Student: The target is a DUF4327 domain-containing protein from Pleurocapsales: MTNQVAHPMVKFQRKLSSLVSSKAIKPNDPLWKLALLYGDDWAFWKKELLDFGFTMQDPVSEVLLVEAWDEE

The starting antibody Fv is: VH: EVQLVQSGAEVKKPGSSVKVSCKASGGTLKNSNISWVRQAPGQGLEWMGVIRLIRRSTNYAQKFQGRVTITADESTSTAYMELSSLRSEDTAVYYCARAQRRGTVIDSWGQGTLVTVSS VL: NFMLTQPHSVSESPGKTVTISCTRSSGSIGDNEVQWYQQRPGSAPTTVIYENNKRSSGVPDRFSGSIDSSSNSASLTISGLKTEDEADYYCQSLEDFNYLLVFGGGTKLTVL

A model of the two together, with the target as the first chain:
């Protein structure tokens, strides 16, 4: 299997995992709360999350459960 | 690209149900968002709900909550919308609409299915 | 939840420019991207503008989209109007807490 450049959401997911481990955020926090942490970058990550079918009410833990960030 | 082909027109009696199909041709529904939008004669577009296939979840407009069920069969690349307890006000053209590559942007519309509800 | 409000109808002469407004009732127009759909009589809608200002494939460059935070609105602008532009136009955005697609009420464009 040939890997190309990893989907940007792989890094985002790892960052969220790190933030949960450090207790900067809670697994049950809704995704909209990440706006406070990401500032100007939030517009980009919010769009990615919505494109993958998440809502702003979904908990952080739902993102952490994604096994693969494939597009078509 | 992907083409969405819907089932044919239906005439229904009040109180019954209708199930409209929407088949993706030249592609797949994998990881797609499939919305259902209806349009009563002379009226605007009315969003009914969506199935988000990457999340395997559905969301419905409050007006249709409890009467609409949206499903998909990925093995046949077909989405379905079922509307129950039909009333004359449900007479409309029903469209399916797909967001390409799981985006929030509809880029393909089905041809529409006329459902007529009359006594 | 929010609503998107459009004028019921607009008209303009061939060759002229028309702008169709789409005003968001609460929250910011910039919070979620706006799409525009064209629907000719008897046909299914087609997407003409997505992500506020991007044209779908095959859409002429005389179609443009914009957003304006001060009026909390989006606009579809069609320059060099042609008779084939006569159609209903709908704006749409996303309510992202419940993942609800919000459509404007539609605008009938008449090209006189």
């Amino acid at each position: 299997m040939t890997n190309q450049v990893a989907h940007p959401m792989v890094k985002f997911q790892r960052k969220l995992s790190s933030l949960v481990s450090s207790k900067a955020i809670k697994p049950n926090d809704p995704l909209w709360k990440l706006a406070l942490l990401y500032g100007d970058d939030w517009a980009f990550w919010k769009k990615e999350l919505l494109d993958f079918g998440f809502t702003m009410q979904d908990p952080v833990s739902e993102v952490l459960l994604v096994e693969a960030w494939d597009e078509e | 690209e992907v083409q969405l082909v819907q089932s044919g027109a239906e005439v229904k009696k009040p109180g019954s149900s209708v199930k409209v199909s929407c088949k993706a041709s030249g592609g797949t529904l994998k990881n797609s968002n499939i919305s259902w939008v209806r349009q009563a004669p002379g009226q605007g577009l009315e969003w009914m709900g969506v199935i988000r296939l990457i999340r395997r979840s559905t969301n419905y407009a409050q007006k249709f909550q409890g009467r609409v069920t949206i499903t998909a069969d990925e093995s046949t690349s077909t989405a379905y919308m079922e509307l129950s307890s039909l009333r004359s006000e449900d007479t409309a053209v029903y469209y399916c609409a797909r967001a390409q590559r799981r985006g929030t942007v509809i880029d393909s519309w089905g041809q529409g299915t006329l459902v007529t509800v009359s006594s | 939840n929010f609503m998107l409000t459009q004028p019921h109808s607009v008209s303009e002469s061939p060759g002229k420019t028309v702008t169709i407004s789409c005003t968001r009732s609460s929250g910011s127009i910039g919070d979620n991207e706006v799409q525009w759909y064209q629907q000719r009589p008897g046909s299914a809608p087609t997407t003409v503008i997505y992500e506020n200002n991007k044209r779908s494939s095959g859409v002429p460059d005389r179609f443009s989209g914009s957003i304006d935070s001060s009026s909390n609105s989006a606009s579809l602008t069609i320059s060099g109007l042609k008779t084939e532009d006569e159609a209903d136009y709908y704006c749409q955005s996303l309510e992202d807490f419940n993942y609800l697609l919000v459509f404007g009420g539609g605008t009938k464009l008449t090209v006189l």

Where do they meet?

Tutor: Every structure here is modelled, and every verdict on binding is computed from it, not measured. Numbering runs sequentially along each chain. VL meets the target's helical Lys46, Lys47 and Leu50 and the loop through Gln57. VH covers target Asp51 to Phe54 and reaches the acidic Asp58, Glu62 and Glu71.

Student: In CDR-L3, VL Leu94 rests against target Leu50, and VL Asn98 hydrogen-bonds to Gln57. Is binding better or worse with leucine 94 to tyrosine and asparagine 98 to threonine?

Tutor: Neither, the prediction says. The new side chains only graze target Leu50 and Thr55, while VH Ile54 gains target Trp69, perhaps compensating.

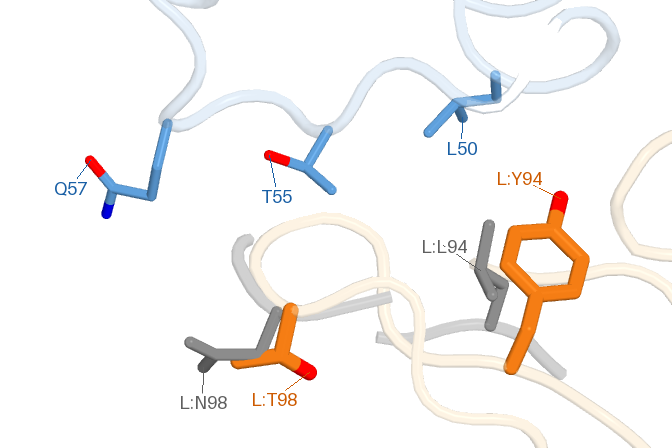
VL Leu94 to tyrosine and Asn98 to threonine (old gray, new orange), with target Leu50, Thr55 and Gln57 (blue). The close-ups each come from a single predicted structure, whose polar contacts are dashed; the description keeps to bonds found in a majority of the models.

Student: VH Arg52 and VL Tyr99 hydrogen-bond to the target backbone at Gly53 and Leu50. Would you keep arginine 52 to tyrosine with tyrosine 99 to leucine?

Tutor: Either way; predicted binding doesn't shift, so the start stays. The pose moves and both bonds go, possibly offset by VH Tyr52 lying against target Phe52.

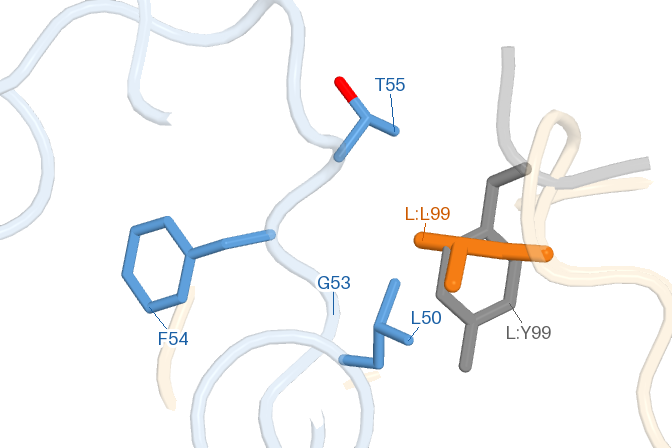
VL Tyr99 to leucine, with target Leu50, Gly53 and Thr55.

Student: VL Asp96 forms a salt bridge with target Lys46. Does aspartate 96 to glutamine, with VL tyrosine 99 to alanine, cost anything?

Tutor: No cost; modelled binding holds. Gln96 hydrogen-bonds to target Lys46 and keeps the backbone bond to Met56. Ala99 hardly reaches the target, so that ring seems dispensable.

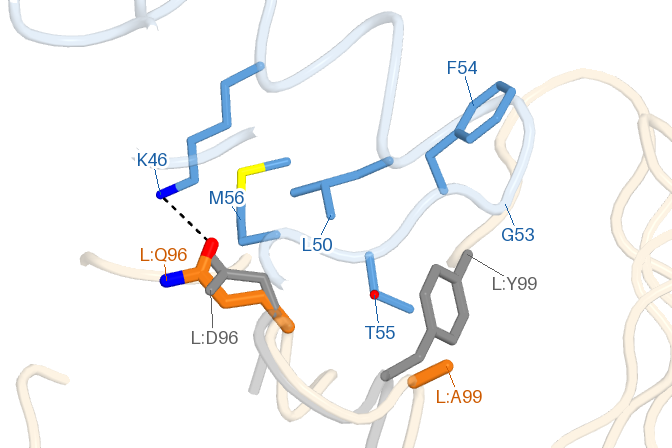
VL Asp96 to glutamine and Tyr99 to alanine, with target Lys46, Leu50 and Met56.

Student: VH Asn31 brushes target Asp70. What's the effect of asparagine 31 to tyrosine, with VL leucine 94 to phenylalanine over target Leu50?

Tutor: Negative, as predicted. No reliable pose emerges. VL 94 tolerates tyrosine, so suspicion leans toward VH Tyr31.

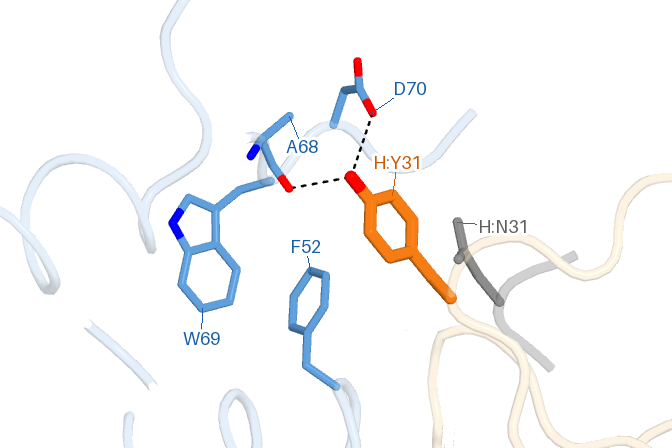
VH Asn31 to tyrosine, with target Phe52 and Asp70.

Student: VH Gly103 skims target Asp51. What would you expect from glycine 103 to tyrosine, with VL tyrosine 99 to histidine beside target Gly53?

Tutor: Expect far weaker binding, with no dependable pose. Since VL 99 accepts leucine and alanine, tyrosine may fit poorly at VH 103.

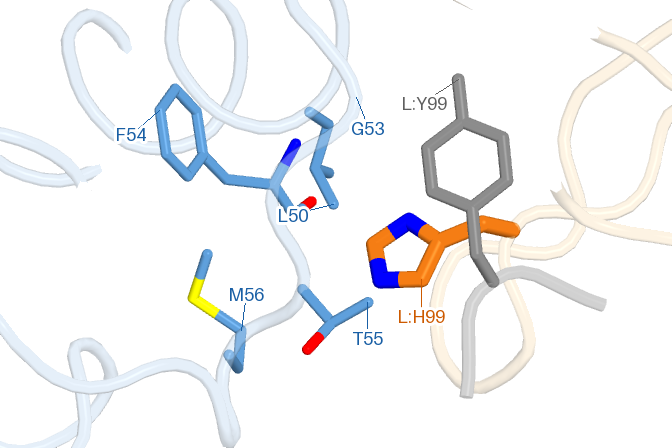
VL Tyr99 to histidine, with target Leu50 and Gly53.

Student: VH Arg55 pairs with target Asp58 and Glu62, and VH Arg101 with Glu71. How would you categorise arginine 55 to serine plus arginine 101 to threonine?

Tutor: Strongly affinity-reducing, by prediction. The pose is uncertain, but removing two positive charges facing acidic residues is a plausible cause.

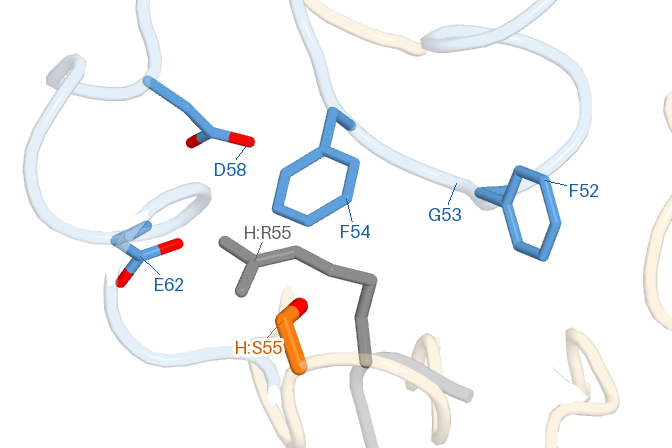
VH Arg55 to serine, with target Asp58 and Glu62.

Student: VH Gln100 grazes target Glu72, and VL Phe97 nestles against target Trp32, Met56 and Gln57. Better or worse with glutamine 100 to lysine and phenylalanine 97 to serine?

Tutor: Most likely neither, in the model. Lys100 pairs with target Glu72, and Ser97's backbone bonds to target Thr55, perhaps repaying the lost aromatic packing.

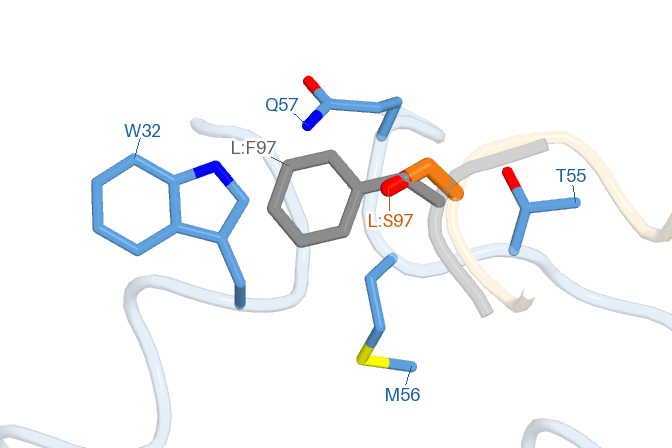
VL Phe97 to serine, with target Trp32, Met56 and Gln57.

Student: VH Arg102 just reaches target Asp51, while VL Asp96 engages Lys46, Leu50 and Met56. Keep or drop arginine 102 to glutamate with aspartate 96 to leucine?

Tutor: Drop it; predicted binding suffers badly, and no pose is convincing. Glutamate may repel target Asp51, and leucine cannot pair with Lys46.

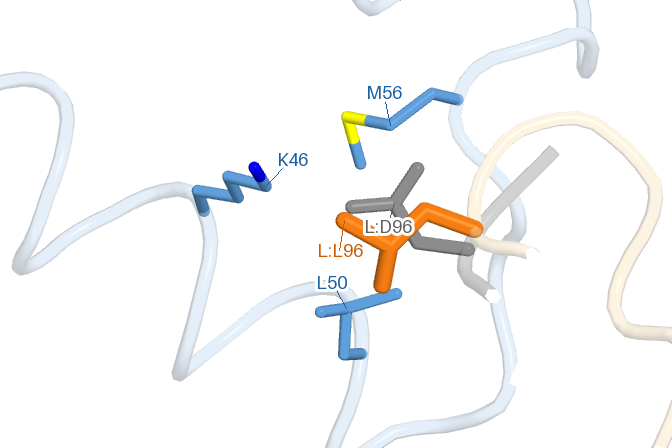
VL Asp96 to leucine, with target Lys46, Leu50 and Met56.

Student: VH Asn33 has no consistent contact, and VH Arg55 bridges to two target acids. Does asparagine 33 to alanine with arginine 55 to lysine cost anything?

Tutor: Yes, computed binding falls. Lysine keeps the charge, so losing Asn33 may matter, but there is no trustworthy pose to show why.

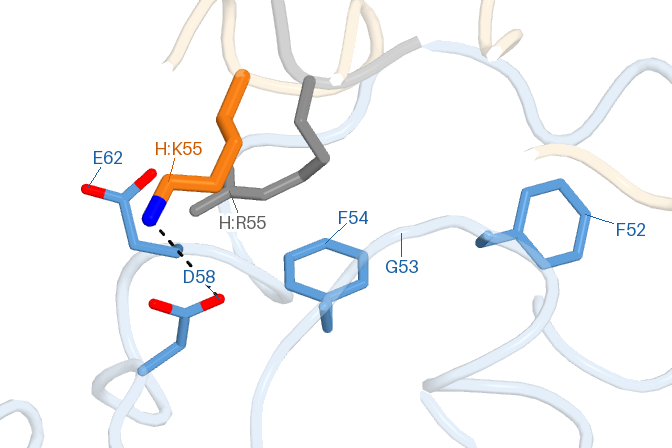
VH Arg55 to lysine, with target Asp58 and Glu62.

Student: VH Arg52 and VL Tyr99 both touch target Gly53. What's the effect of arginine 52 to threonine with tyrosine 99 to phenylalanine?

Tutor: Neutral, by prediction. Both still touch Gly53 without hydrogen bonds to the target backbone, suggesting that packing suffices here.

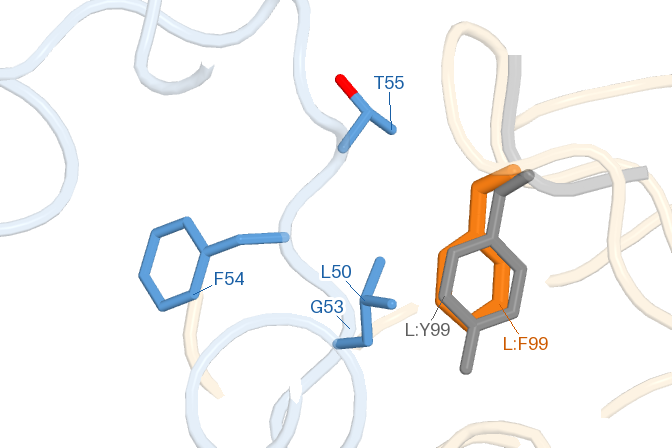
VL Tyr99 to phenylalanine, with target Gly53 and Thr55.

Student: VH Arg102 borders target Asp51, and VL Asn98 bonds to Gln57. What would you expect from arginine 102 to glutamine with asparagine 98 to glycine?

Tutor: Expect much weaker binding, without a settled pose. Both variants lacking Arg102 fare badly, hinting that its charge matters, though glycine could also loosen CDR-L3.

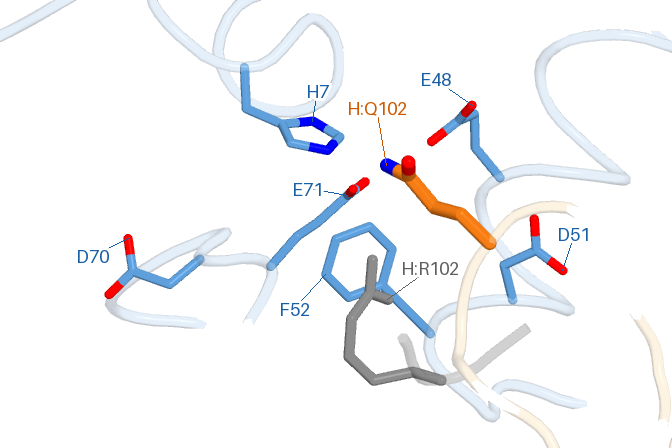
VH Arg102 to glutamine, laid onto the earlier pose, with target Glu48, Asp51 and Asp70.

Student: VH Arg101 pairs with target Glu71, and VH Thr104 touches Leu50 and bonds to Asp51. Categorise arginine 101 to lysine with threonine 104 to phenylalanine.

Tutor: Affinity-neutral, as modelled. Both replacements make only glancing contact around target Asp51. The contacts don't explain why those losses are tolerated.

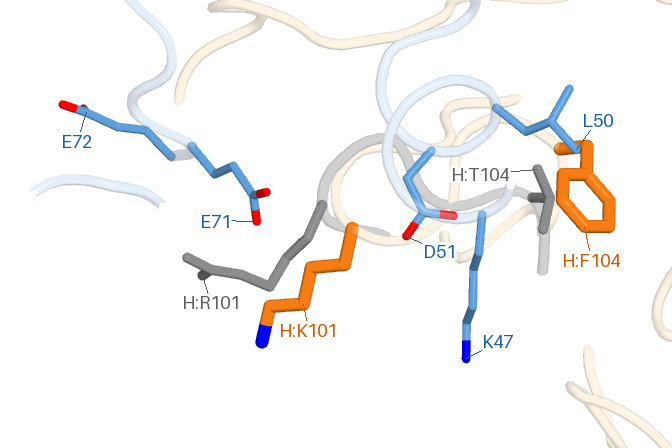
VH Arg101 to lysine and Thr104 to phenylalanine, with target Leu50, Asp51 and Glu71.

Student: VL Asn32 skims target Lys46 and Leu50. Better or worse with asparagine 32 to glutamine, plus VH threonine 104 to lysine beside target Asp51?

Tutor: Neither, according to the prediction. Gln32 skims the same residues, and Lys104 sits near the like-charged target Lys47. New packing elsewhere, on target Phe54, Leu65 and Trp69, may compensate.

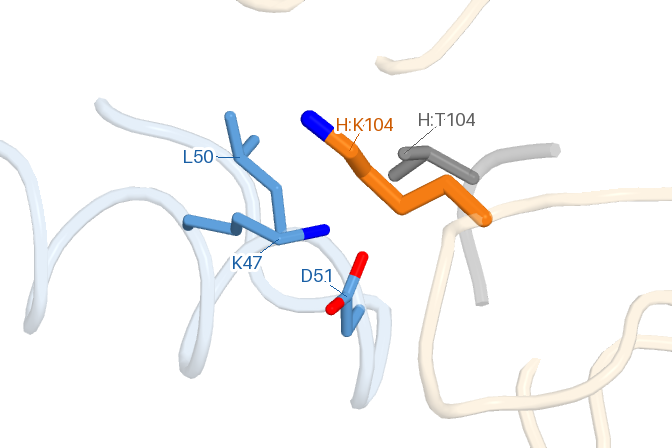
VH Thr104 to lysine, with target Lys47, Leu50 and Asp51.

Student: VH Arg55 pairs with target Asp58 and Glu62, and VL Tyr99 bonds to Leu50's backbone. Keep or drop arginine 55 to lysine with tyrosine 99 to tryptophan?

Tutor: Keep it; predicted binding improves, making this the best design so far. Those interactions survive, while VH Asn31, Asn33 and Ile54 gain target Phe52, Asp51 and Trp69 respectively. The fit may be closer overall, though neither mutation alone can be credited.

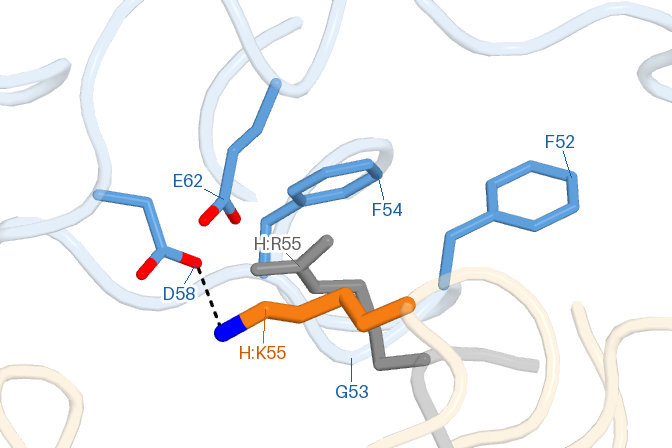
VH Arg55 to lysine, with target Phe54, Asp58 and Glu62.

Student: In that design, VH Thr28's backbone bonds to target Glu72, and VH Lys55 holds both salt bridges. Does threonine 28 to arginine with lysine 55 to serine cost anything?

Tutor: Yes, modelled binding weakens. Arg28 pairs with target Glu72, but Ser55 loses both bridges. Both serine variants fare worse, suggesting that VH 55 needs a long, positive side chain.

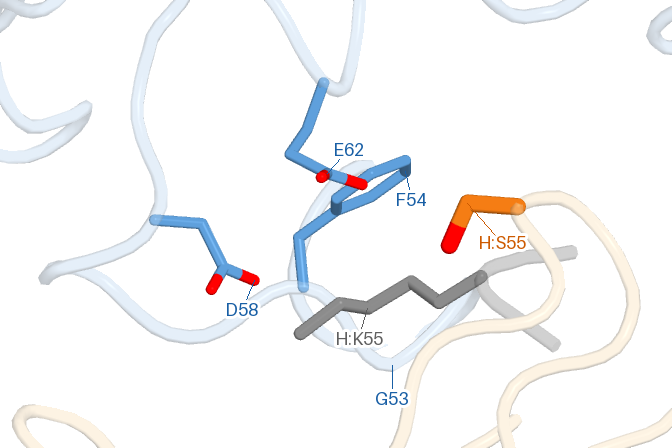
VH Lys55 to serine, with target Phe54, Asp58 and Glu62.

Student: Back on the best design so far, VH Arg98 grazes target Glu72, and VH Val105 has no stable contact. What's the effect of arginine 98 to serine with valine 105 to proline?

Tutor: Positive, by prediction, so both carry forward. Neither new residue consistently touches the target, so contacts don't explain it. Perhaps the pair favors a useful CDR-H3 shape.

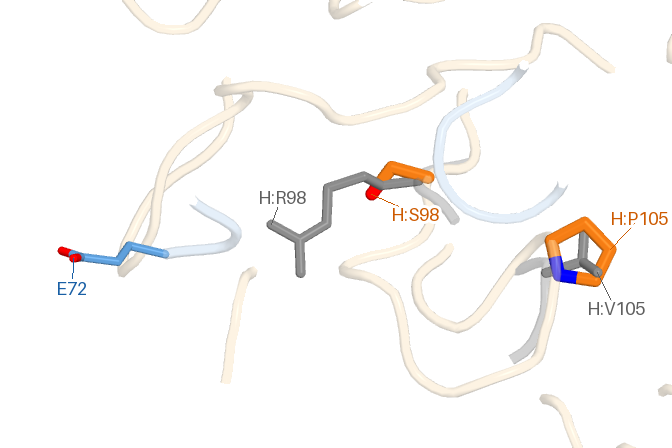
VH Arg98 to serine and Val105 to proline, with target Glu72.

Student: VH Arg52 still bonds to target Gly53, and VH Gly103 brushes Lys47 and Asp51. What would you expect from arginine 52 to phenylalanine with glycine 103 to histidine?

Tutor: Expect stronger binding, probably; both are kept. VH Phe52 lies against target Phe52 and Gly53, while His103 makes no lasting contact. VH Lys30 trades target Asp70 for Glu71 and Glu72. Aromatic packing may help, but the earlier Tyr52 variant packs similarly without gain, so context or His103 may matter.

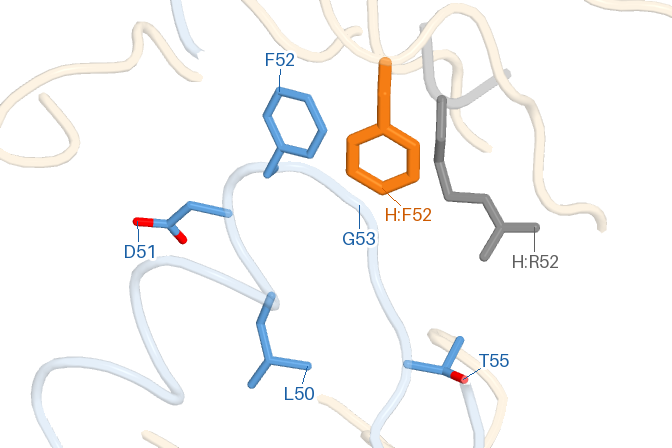
VH Arg52 to phenylalanine, with target Phe52 and Gly53.

Student: Which design is best overall?

Tutor: That one, with VH Phe52, Lys55, Ser98, His103 and Pro105 and VL Trp99. It is predicted to bind far better than the start: VH: EVQLVQSGAEVKKPGSSVKVSCKASGGTLKNSNISWVRQAPGQGLEWMGVIFLIKRSTNYAQKFQGRVTITADESTSTAYMELSSLRSEDTAVYYCASAQRRHTPIDSWGQGTLVTVSS VL: NFMLTQPHSVSESPGKTVTISCTRSSGSIGDNEVQWYQQRPGSAPTTVIYENNKRSSGVPDRFSGSIDSSSNSASLTISGLKTEDEADYYCQSLEDFNWLLVFGGGTKLTVL

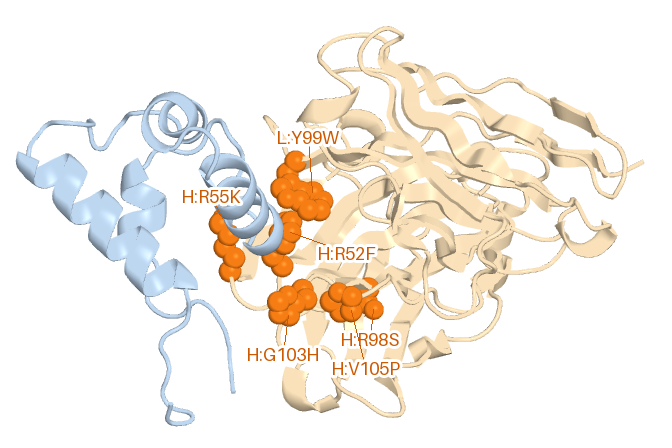
The final complex, target pale blue and binder pale orange, with mutated side chains as orange spheres.

Student: What does this target want from a binder?

Tutor: The predictions favor a packed center with complementary charges around it. VL Leu94 and Trp99 and VH Phe52 and Ile54 cover target Leu50, Phe52, Gly53 and Trp69, while VL Phe97 covers Trp32 and Met56. Acidic VL Glu33, Glu51 and Asp96 meet target Lys46 and Lys47, and basic VH Arg56 and Arg101 meet target Glu71 and Glu48. Polar VH Asn33 and VL Asn98 add hydrogen bonds.

They also favor a long, basic residue at VH 55, although Lys55 ends up against target Phe52 to Phe54 without its salt bridges. They disfavor variants with serine there, tyrosine at VH 31 or 103, leucine at VL 96, or loss of VH Asn33 or Arg102. Each warning comes from paired mutations, so individual blame remains an inference.